# Tuning a minibinder against nucleoside 2-deoxyribosyltransferase

The target is a bacterial nucleoside 2-deoxyribosyltransferase.

Target sequence: MAKIYVASSWRNQHQPQVVSFLREQGHEVYDFRHPAGKTGFQWSQIDEDWENWSTDQYRAALEHPIAQAGFKSDFDAMQWADVCVLVLPCGRSAHSEAGWMKGAGKKVIVYQIWEEEPELMYKLFDGVCSMGVGLQMFLAEFDKEKNNV

Starting binder: HKFTELEFIRALVNLFDRVMSLLVNKAGLSRREAMQYLAERGVKFAESIDEAIRAIEALLDLAEDNKDKLSDEDREKLEEFKEEFEDILERR

Here is the predicted structure of the unmutated complex.
Amino acid sequence: MAKIYVASSWRNQHQPQVVSFLREQGHEVYDFRHPAGKTGFQWSQIDEDWENWSTDQYRAALEHPIAQAGFKSDFDAMQWADVCVLVLPCGRSAHSEAGWMKGAGKKVIVYQIWEEEPELMYKLFDGVCSMGVGLQMFLAEFDKEKNNV
Amino acid sequence: HKFTELEFIRALVNLFDRVMSLLVNKAGLSRREAMQYLAERGVKFAESIDEAIRAIEALLDLAEDNKDKLSDEDREKLEEFKEEFEDILERR
């Protein structure tokens, strides 16, 4: 059993199946779409016109109570988790989360199914796989390392 | 010699990657084309051992369907992969 932060995009329609799969394997999973069973953070909760924000509006929005609560929820979960599963395709936010978690000494697995260009910086991470059993394999390997004291 | 479950999964994952590499690097398919083929057969996610087995079967079938695009050396490699797959299954 591991504590897992699943990093992905709201537009990744496969992410819910990854969350379900990991939970069926007996892992605790943070799902950014449904933190504590509620709807996850979206900029539209602050302003429907968020896509047209100036830099000043964007900077101010980071201080908005809704943004602060959303950040705290995700960041607390990133600290709580031992493993990040980065589910491609995804964007800057998910990659930033994975990068921070690796820098914090956590394990990171990249899970990609569709064709992706090679990414050199994934060398920072602990695994890249294309099969669901590959997630199971890496998680089992991480657990074995943890118990070999 | 029998595999532990983790050794078995590792062997399946490693074989999948090498068959995929043969298709993409030697038979001229894109990874997307190969993954679409797996999706049509309901196994692209390979979230169980049985699904992983079926995914490898499907990739080997796809490689066989594109055998005319392989050199003699790479056709030999495909036959070696088929033999390796049978050995892995016998060691389950």

All structures and binding changes below are computed predictions, not experimental observations.

## 1. K44->E + A46->P

Binder K44 rested on target W114, while its loop neighbor A46 touched target M131 and formed backbone hydrogen bonds with G132 and V133. The mutant was predicted to bind far more loosely and was dropped.

No reliable complex emerged. An acid may be unwelcome near the target's E115 and E116, or proline may have strained the loop.

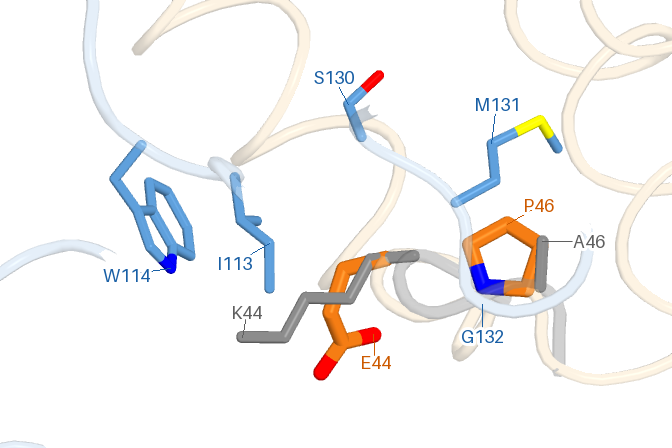
A46->P and K44->E near target W114, M131 and G132, with old side chains gray, new ones orange and target residues blue. Dashes in these pictures mark polar contacts in a single prediction; the text goes by what most predictions agree on, which may be fewer bonds.

## 2. R31->Q + K44->I

In the binder's second helix, R31 lay against target W114 and E115 and hydrogen-bonded to S130; K44 touched W114. For predicted binding, the pair was roughly neutral, so the starting sequence remained the working design.

Q31 kept only target E115, while I44 reached both I113 and W114. A small loss and a hydrophobic gain may have canceled.

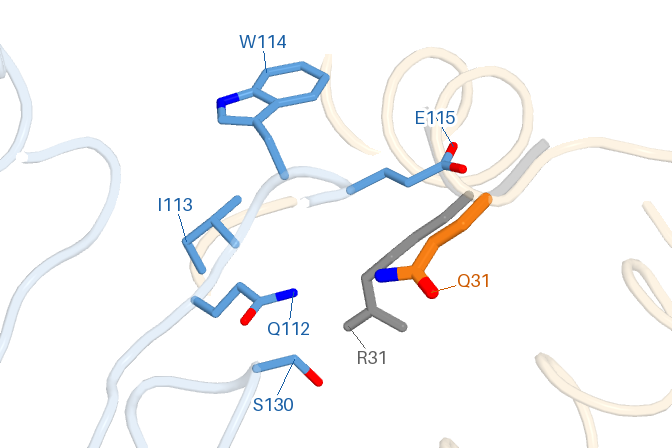
R31->Q beside target W114, E115 and S130.

## 3. M35->R + K44->M

Binder M35, in the second helix, sat on target I113 and W114, and K44 on W114. The mutant was a stronger predicted binder and became the working design.

R35 kept methionine's contacts and added hydrogen bonds to target S130 and the backbones of I113 and S130, although binder R31 lost its own S130 bond. M44 extended to target I113. Arginine plausibly fits because its long stem covers a greasy surface while its tip reaches polar atoms, but either mutation could have helped.

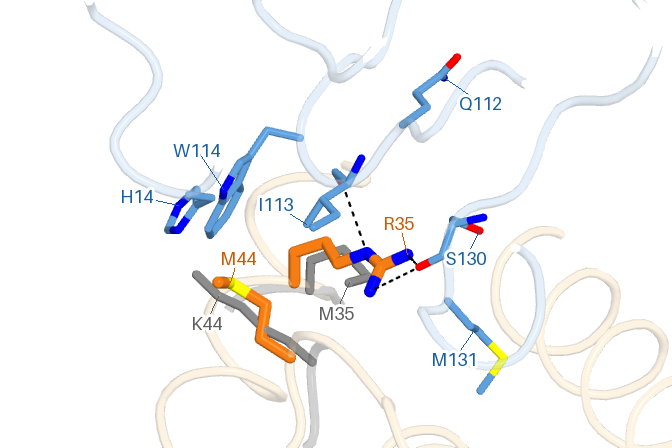
M35->R and K44->M around target I113, W114 and S130.

## 4. R31->N + A46->P

Binder R31 now only grazed target E115 and E116, while A46 still held M131, G132 and V133. Predicted affinity fell, and the mutant was discarded.

N31 touched target W114 and bonded to the E115 backbone, and P46 retained alanine's contacts. However, binder F45 lost target Q17 and its backbone bond to G132, and binder M44 lost I113. Proline may have disturbed its neighbors.

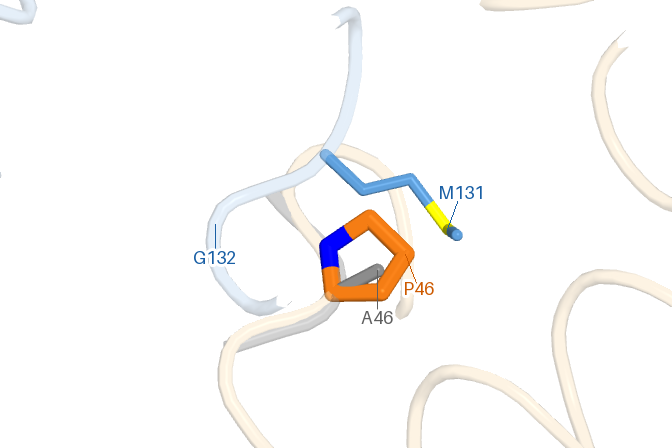
A46->P next to target M131 and G132.

## 5. L6->A + R35->K + A52->I

Binder L6, in the first helix, touched target A140; R35 bonded to I113 and S130; and A52, in the third helix, skimmed M131 and V133. This sequence was predicted to bind much more loosely and was rejected.

With no dependable pose, the cause is uncertain. Alanine offers less surface, lysine cannot reproduce arginine's spread of hydrogen bonds, and isoleucine may crowd position 52.

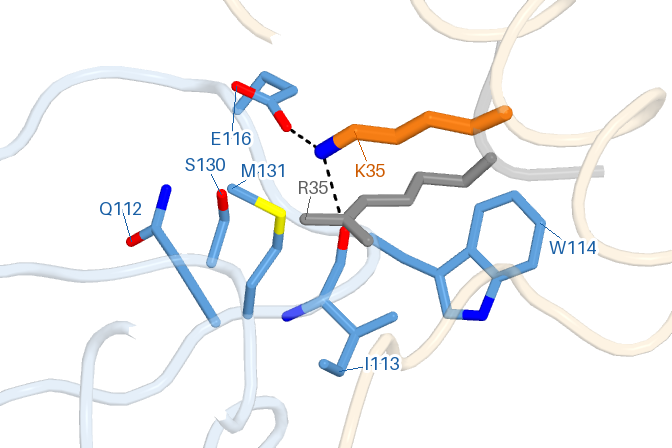
R35->K near target I113, W114 and S130.

## 6. M20->E + F45->H + E47->F

Binder M20 had no lasting target contact. In the loop, F45 lay against target H14, Q17 and I113, and E47 hydrogen-bonded to Q17 beside F21. The combination benefited predicted binding and became the working design.

F47 spread across target Q17, V18, F21 and G132, a partly hydrophobic patch that probably suits a ring better than an acid. H45 hydrogen-bonded to target H14 and Y111 and kept the backbone bond to G132, while E20 merely brushed S130. Binder R31 also gained a bond to the target's E115 backbone. The credit cannot be divided.

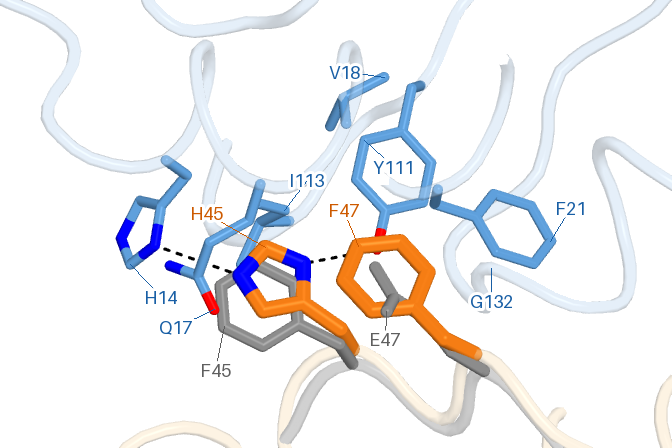
F45->H and E47->F among target H14, Q17, V18, F21 and Y111.

## 7. R10->Y + F16->Y + R32->M

Binder R10 lay on target M137 and formed a salt bridge with E141. F16 touched target M131, and R32 contacted W114 and E116. The mutant was a far weaker predicted binder and was set aside.

The tyrosines kept target M137 and M131, but the salt bridge vanished and M32 only grazed E115. Binder R31 and R35 lost hydrogen bonds too. Removing positive charge opposite target glutamates was probably costly.

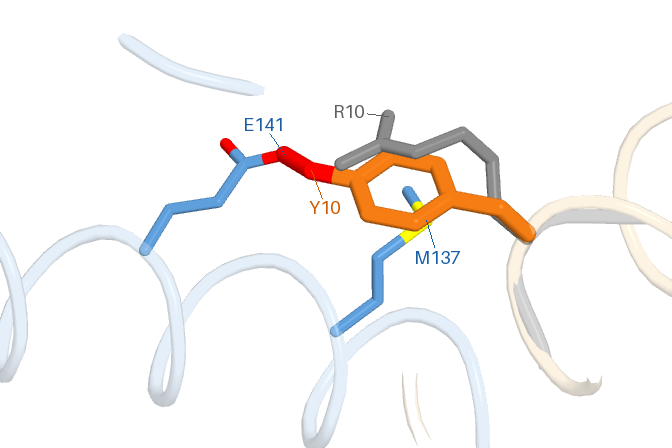
R10->Y facing target M137 and E141.

## 8. F16->W + R31->Y + R32->M

Binder F16 touched target M131, R31 bonded to the E115 backbone, and R32 contacted W114 and E116. The result was a loss of predicted affinity, leaving the working design unchanged.

W16 stayed on target M131, though binder A46 lost that contact. Y31 and M32 both touched target W114, but the hydrogen bonds at these positions disappeared. Nonpolar contact apparently did not replace the arginines near this acidic loop.

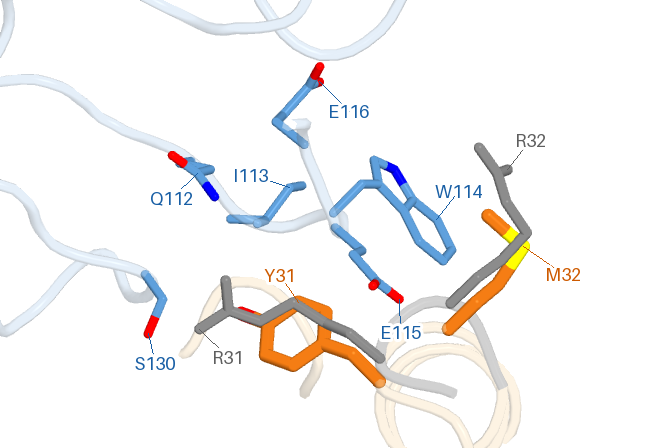
R31->Y and R32->M by target W114, E115 and E116.

## 9. E5->D + L6->Q + M44->S

Binder E5 brushed target Q136, L6 covered M137 and A140, and M44 lay against H14, I113 and W114. The mutant was expected to bind more loosely and was not kept.

D5 made no steady contact, Q6 traded target A140 for a hydrogen bond to E141, and S44 scarcely reached I113. Lost hydrophobic coverage likely outweighed the new bond.

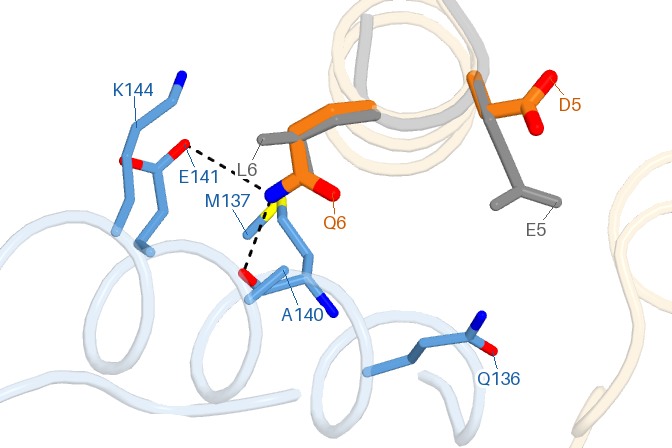
L6->Q and E5->D near target Q136, M137, A140 and E141.

## 10. L6->N + R31->E + R32->H

Binder L6 covered target M137 and A140, while R31 and R32 engaged the loop from W114 to E116. These mutations were strongly detrimental to predicted binding and were dropped.

N6 hardly reached target M137, and H32 kept only W114. E31 still hydrogen-bonded to target E115 but brought like charges together, so repulsion may have compounded the lost packing.

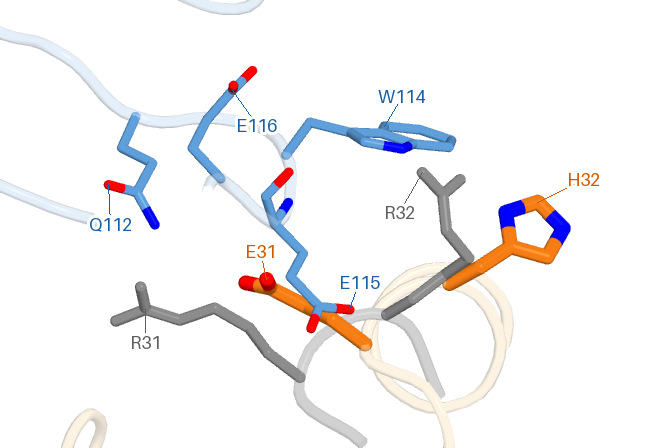
R31->E and R32->H opposite target W114, E115 and E116.

## 11. E20->K + S30->N + A55->L

All three binder residues were peripheral, with E20 grazing target S130, S30 near E116 and A55 near M131. The mutant was a much weaker predicted binder and was discarded.

K20 reached target W114 and E115, L55 settled on M131, and N30 had no steady partner. Meanwhile binder R31, R32 and R35 each lost an interaction, suggesting that the longer side chains displaced established contacts.

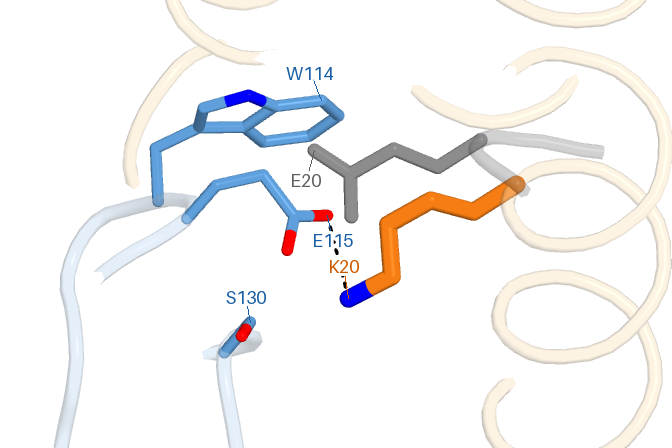
E20->K near target W114, E115 and S130.

## 12. E20->N + R31->H + F47->Y

Binder E20 skimmed target S130, R31 engaged E115 and E116, and F47 covered the patch around V18 and F21. Predicted affinity dropped, so the working design stood.

N20 lost contact, H31 hydrogen-bonded to target E115, and Y47 no longer touched V18. Binder R35 also lost a bond to target S130. Tyrosine's hydroxyl may fit the patch poorly, though it was not tested alone.

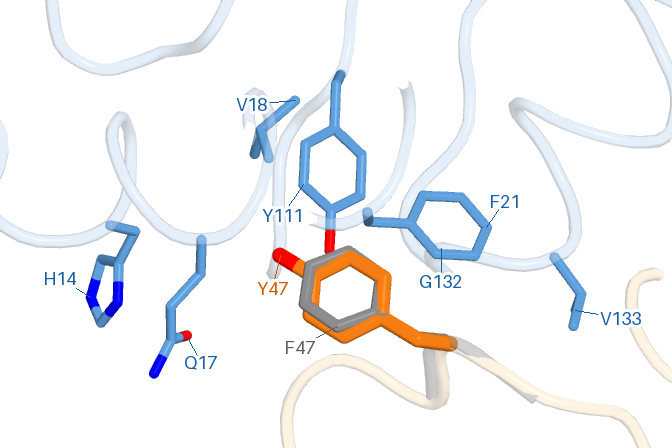
F47->Y against target Q17, V18, F21 and G132.

## 13. R10->A + V13->I + D17->G

Along the binder's first helix, R10 paired with target E141, V13 lightly touched M131, V133 and G134, and D17 grazed S130. This sequence was predicted to bind less tightly and was rejected.

I13 sat more firmly on target M131 and V133, but A10 gave up the salt bridge and G17 lost contact. The missing charge pair, or glycine loosening the helix, could explain the decline.

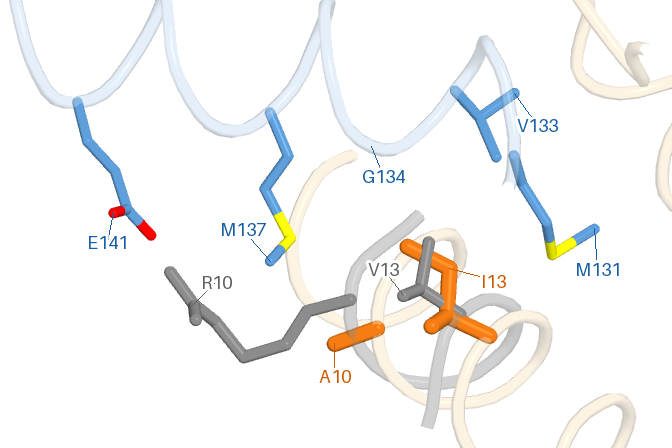
V13->I and R10->A along target M131, V133, M137 and E141.

## 14. E5->Q + L12->Y + E20->Q

Binder E5 and E20 just reached target Q136 and S130, respectively, and L12 had no stable target contact. The set was highly detrimental to predicted binding and was abandoned.

No trustworthy pose was found, which such marginal contacts do not explain. Tyrosine might have disrupted the binder's own fold.

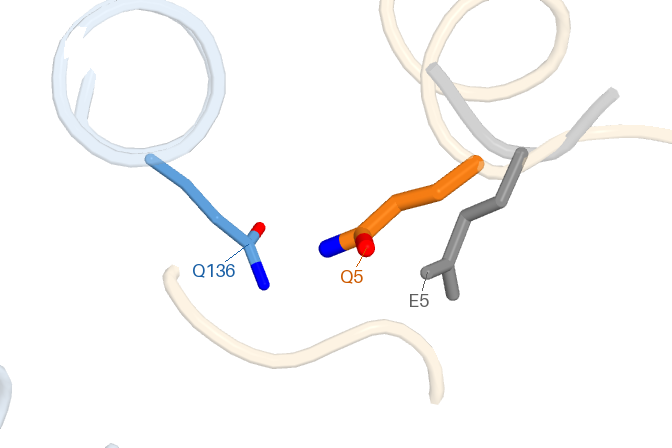
E5->Q beside target Q136.

## 15. I9->M + D17->K + M44->I

Binder I9 rested on target V133 and Q136, D17 brushed S130, and M44 spanned H14, I113 and W114. The mutant was a weaker predicted binder and was not retained.

M9 shifted from target V133 toward M137, K17 found no partner, and I44 lost H14. Binder R31 also let go of target E115 and E116. Several small losses may have added up.

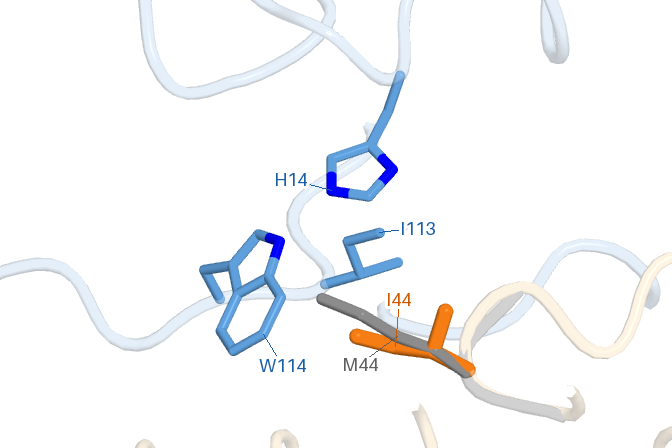
M44->I near target H14, I113 and W114.

## 16. E20->I + R31->I + R35->I

Binder E20 grazed target S130, R31 bonded to the E115 backbone, and R35 bonded to I113 and S130. Predicted affinity declined, and the working design stayed.

I20 made no steady contact, I31 touched target E115, and I35 lay on I113 and W114. Isoleucine's side chain cannot hydrogen-bond, so packing alone seems insufficient here.

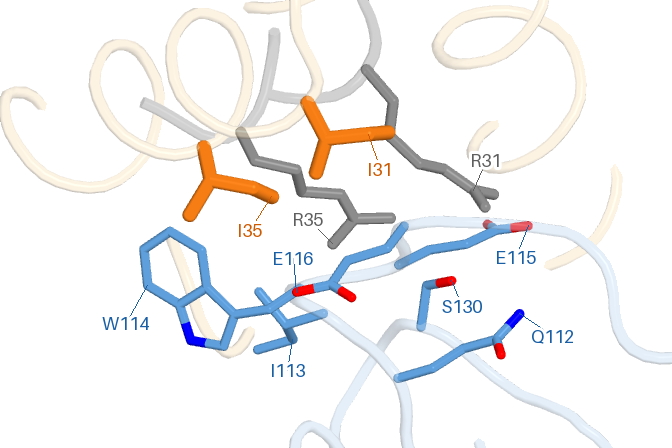
R31->I and R35->I by target I113, W114, E115 and S130.

## 17. R31->H + R35->L + A52->I

Binder R31 and R35 supplied hydrogen bonds to target E115, I113 and S130, while A52 skimmed M131 and V133. The mutant was predicted to bind far more loosely and was dropped.

No credible complex formed. As in mutant 5, losing R35 while enlarging A52 coincided with collapse. Mutant 16 kept a pose without R35, which casts suspicion on I52 without proving it responsible.

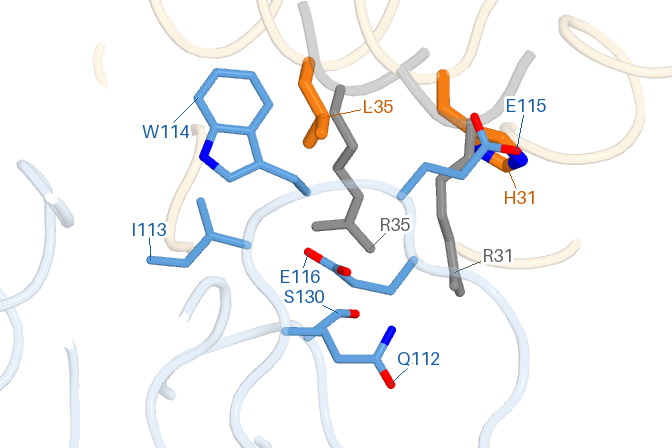
R31->H and R35->L near target I113, W114, E115 and S130.

## 18. L12->M + M44->L + H45->L

Binder L12 lacked a steady target contact, M44 spanned target H14, I113 and W114, and H45 hydrogen-bonded to H14 and Y111. The combination benefited predicted binding and became the working design.

M12 grazed target M131, and L44 kept I113 and W114. L45 nestled against target H14, Q17 and I113, bonding through its backbone to Y111 and G132, so histidine's polar ring was apparently dispensable. Binder R32 gained a salt bridge to target E115 as R31 lost its hydrogen bond there. Better loop packing or the new charge pair could account for the gain.

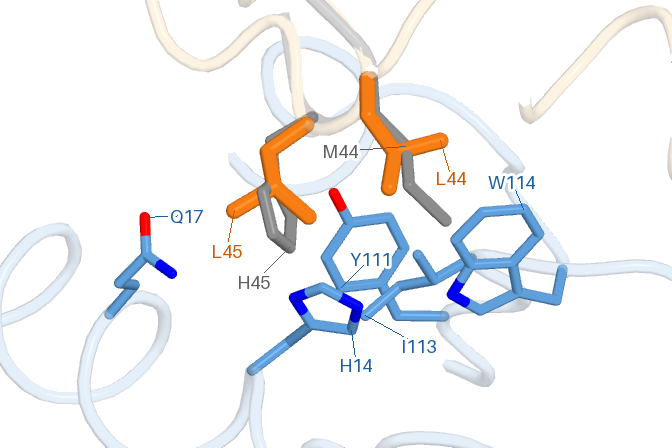
H45->L and M44->L among target H14, Q17, Y111, I113 and W114.

## What this target wants

Mutant 18 was the best overall, with a confidently modeled interface and far stronger predicted binding than the start. It carries L12->M + M20->E + M35->R + K44->L + F45->L + E47->F.

Final binder: HKFTELEFIRAMVNLFDRVESLLVNKAGLSRREARQYLAERGVLLAFSIDEAIRAIEALLDLAEDNKDKLSDEDREKLEEFKEEFEDILERR

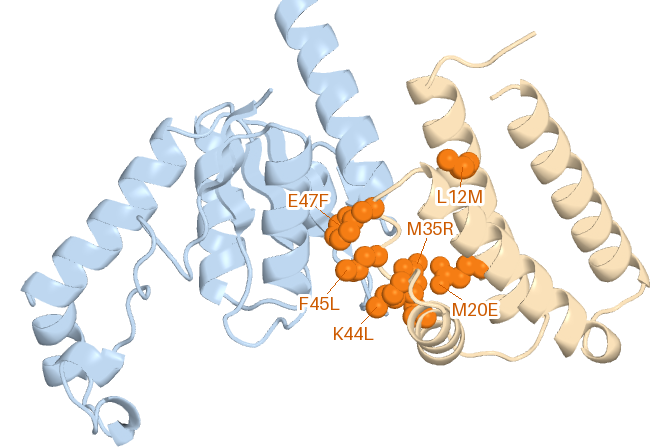
The final complex, with the target pale blue, the binder pale orange and side chains that differ from the start as orange spheres.

The predictions favor a hydrophobic binder loop: leucine at 44 on target I113 and W114, leucine at 45 against H14 and Q17, and phenylalanine at 47 over V18 and F21. The backbones of binder L45 and A46 should remain paired with target G132, and A46 with V133. Nonpolar binder L6, I9, F16 and a small A52 cover target M131, V133, M137 and A140.

They also favor binder arginines: R35 bonding to target I113 and S130, R10 pairing with E141, and R32 with E115. Binder position 31 looked more tolerant, accepting glutamine in one neutral mutant.

Mutations always came in groups, so the warnings are tentative. The predictions argue against acids at binder positions 31 and 44, proline at 46, small or polar residues at 6, extra bulk at 52, and replacing the arginines at 10, 32 and 35.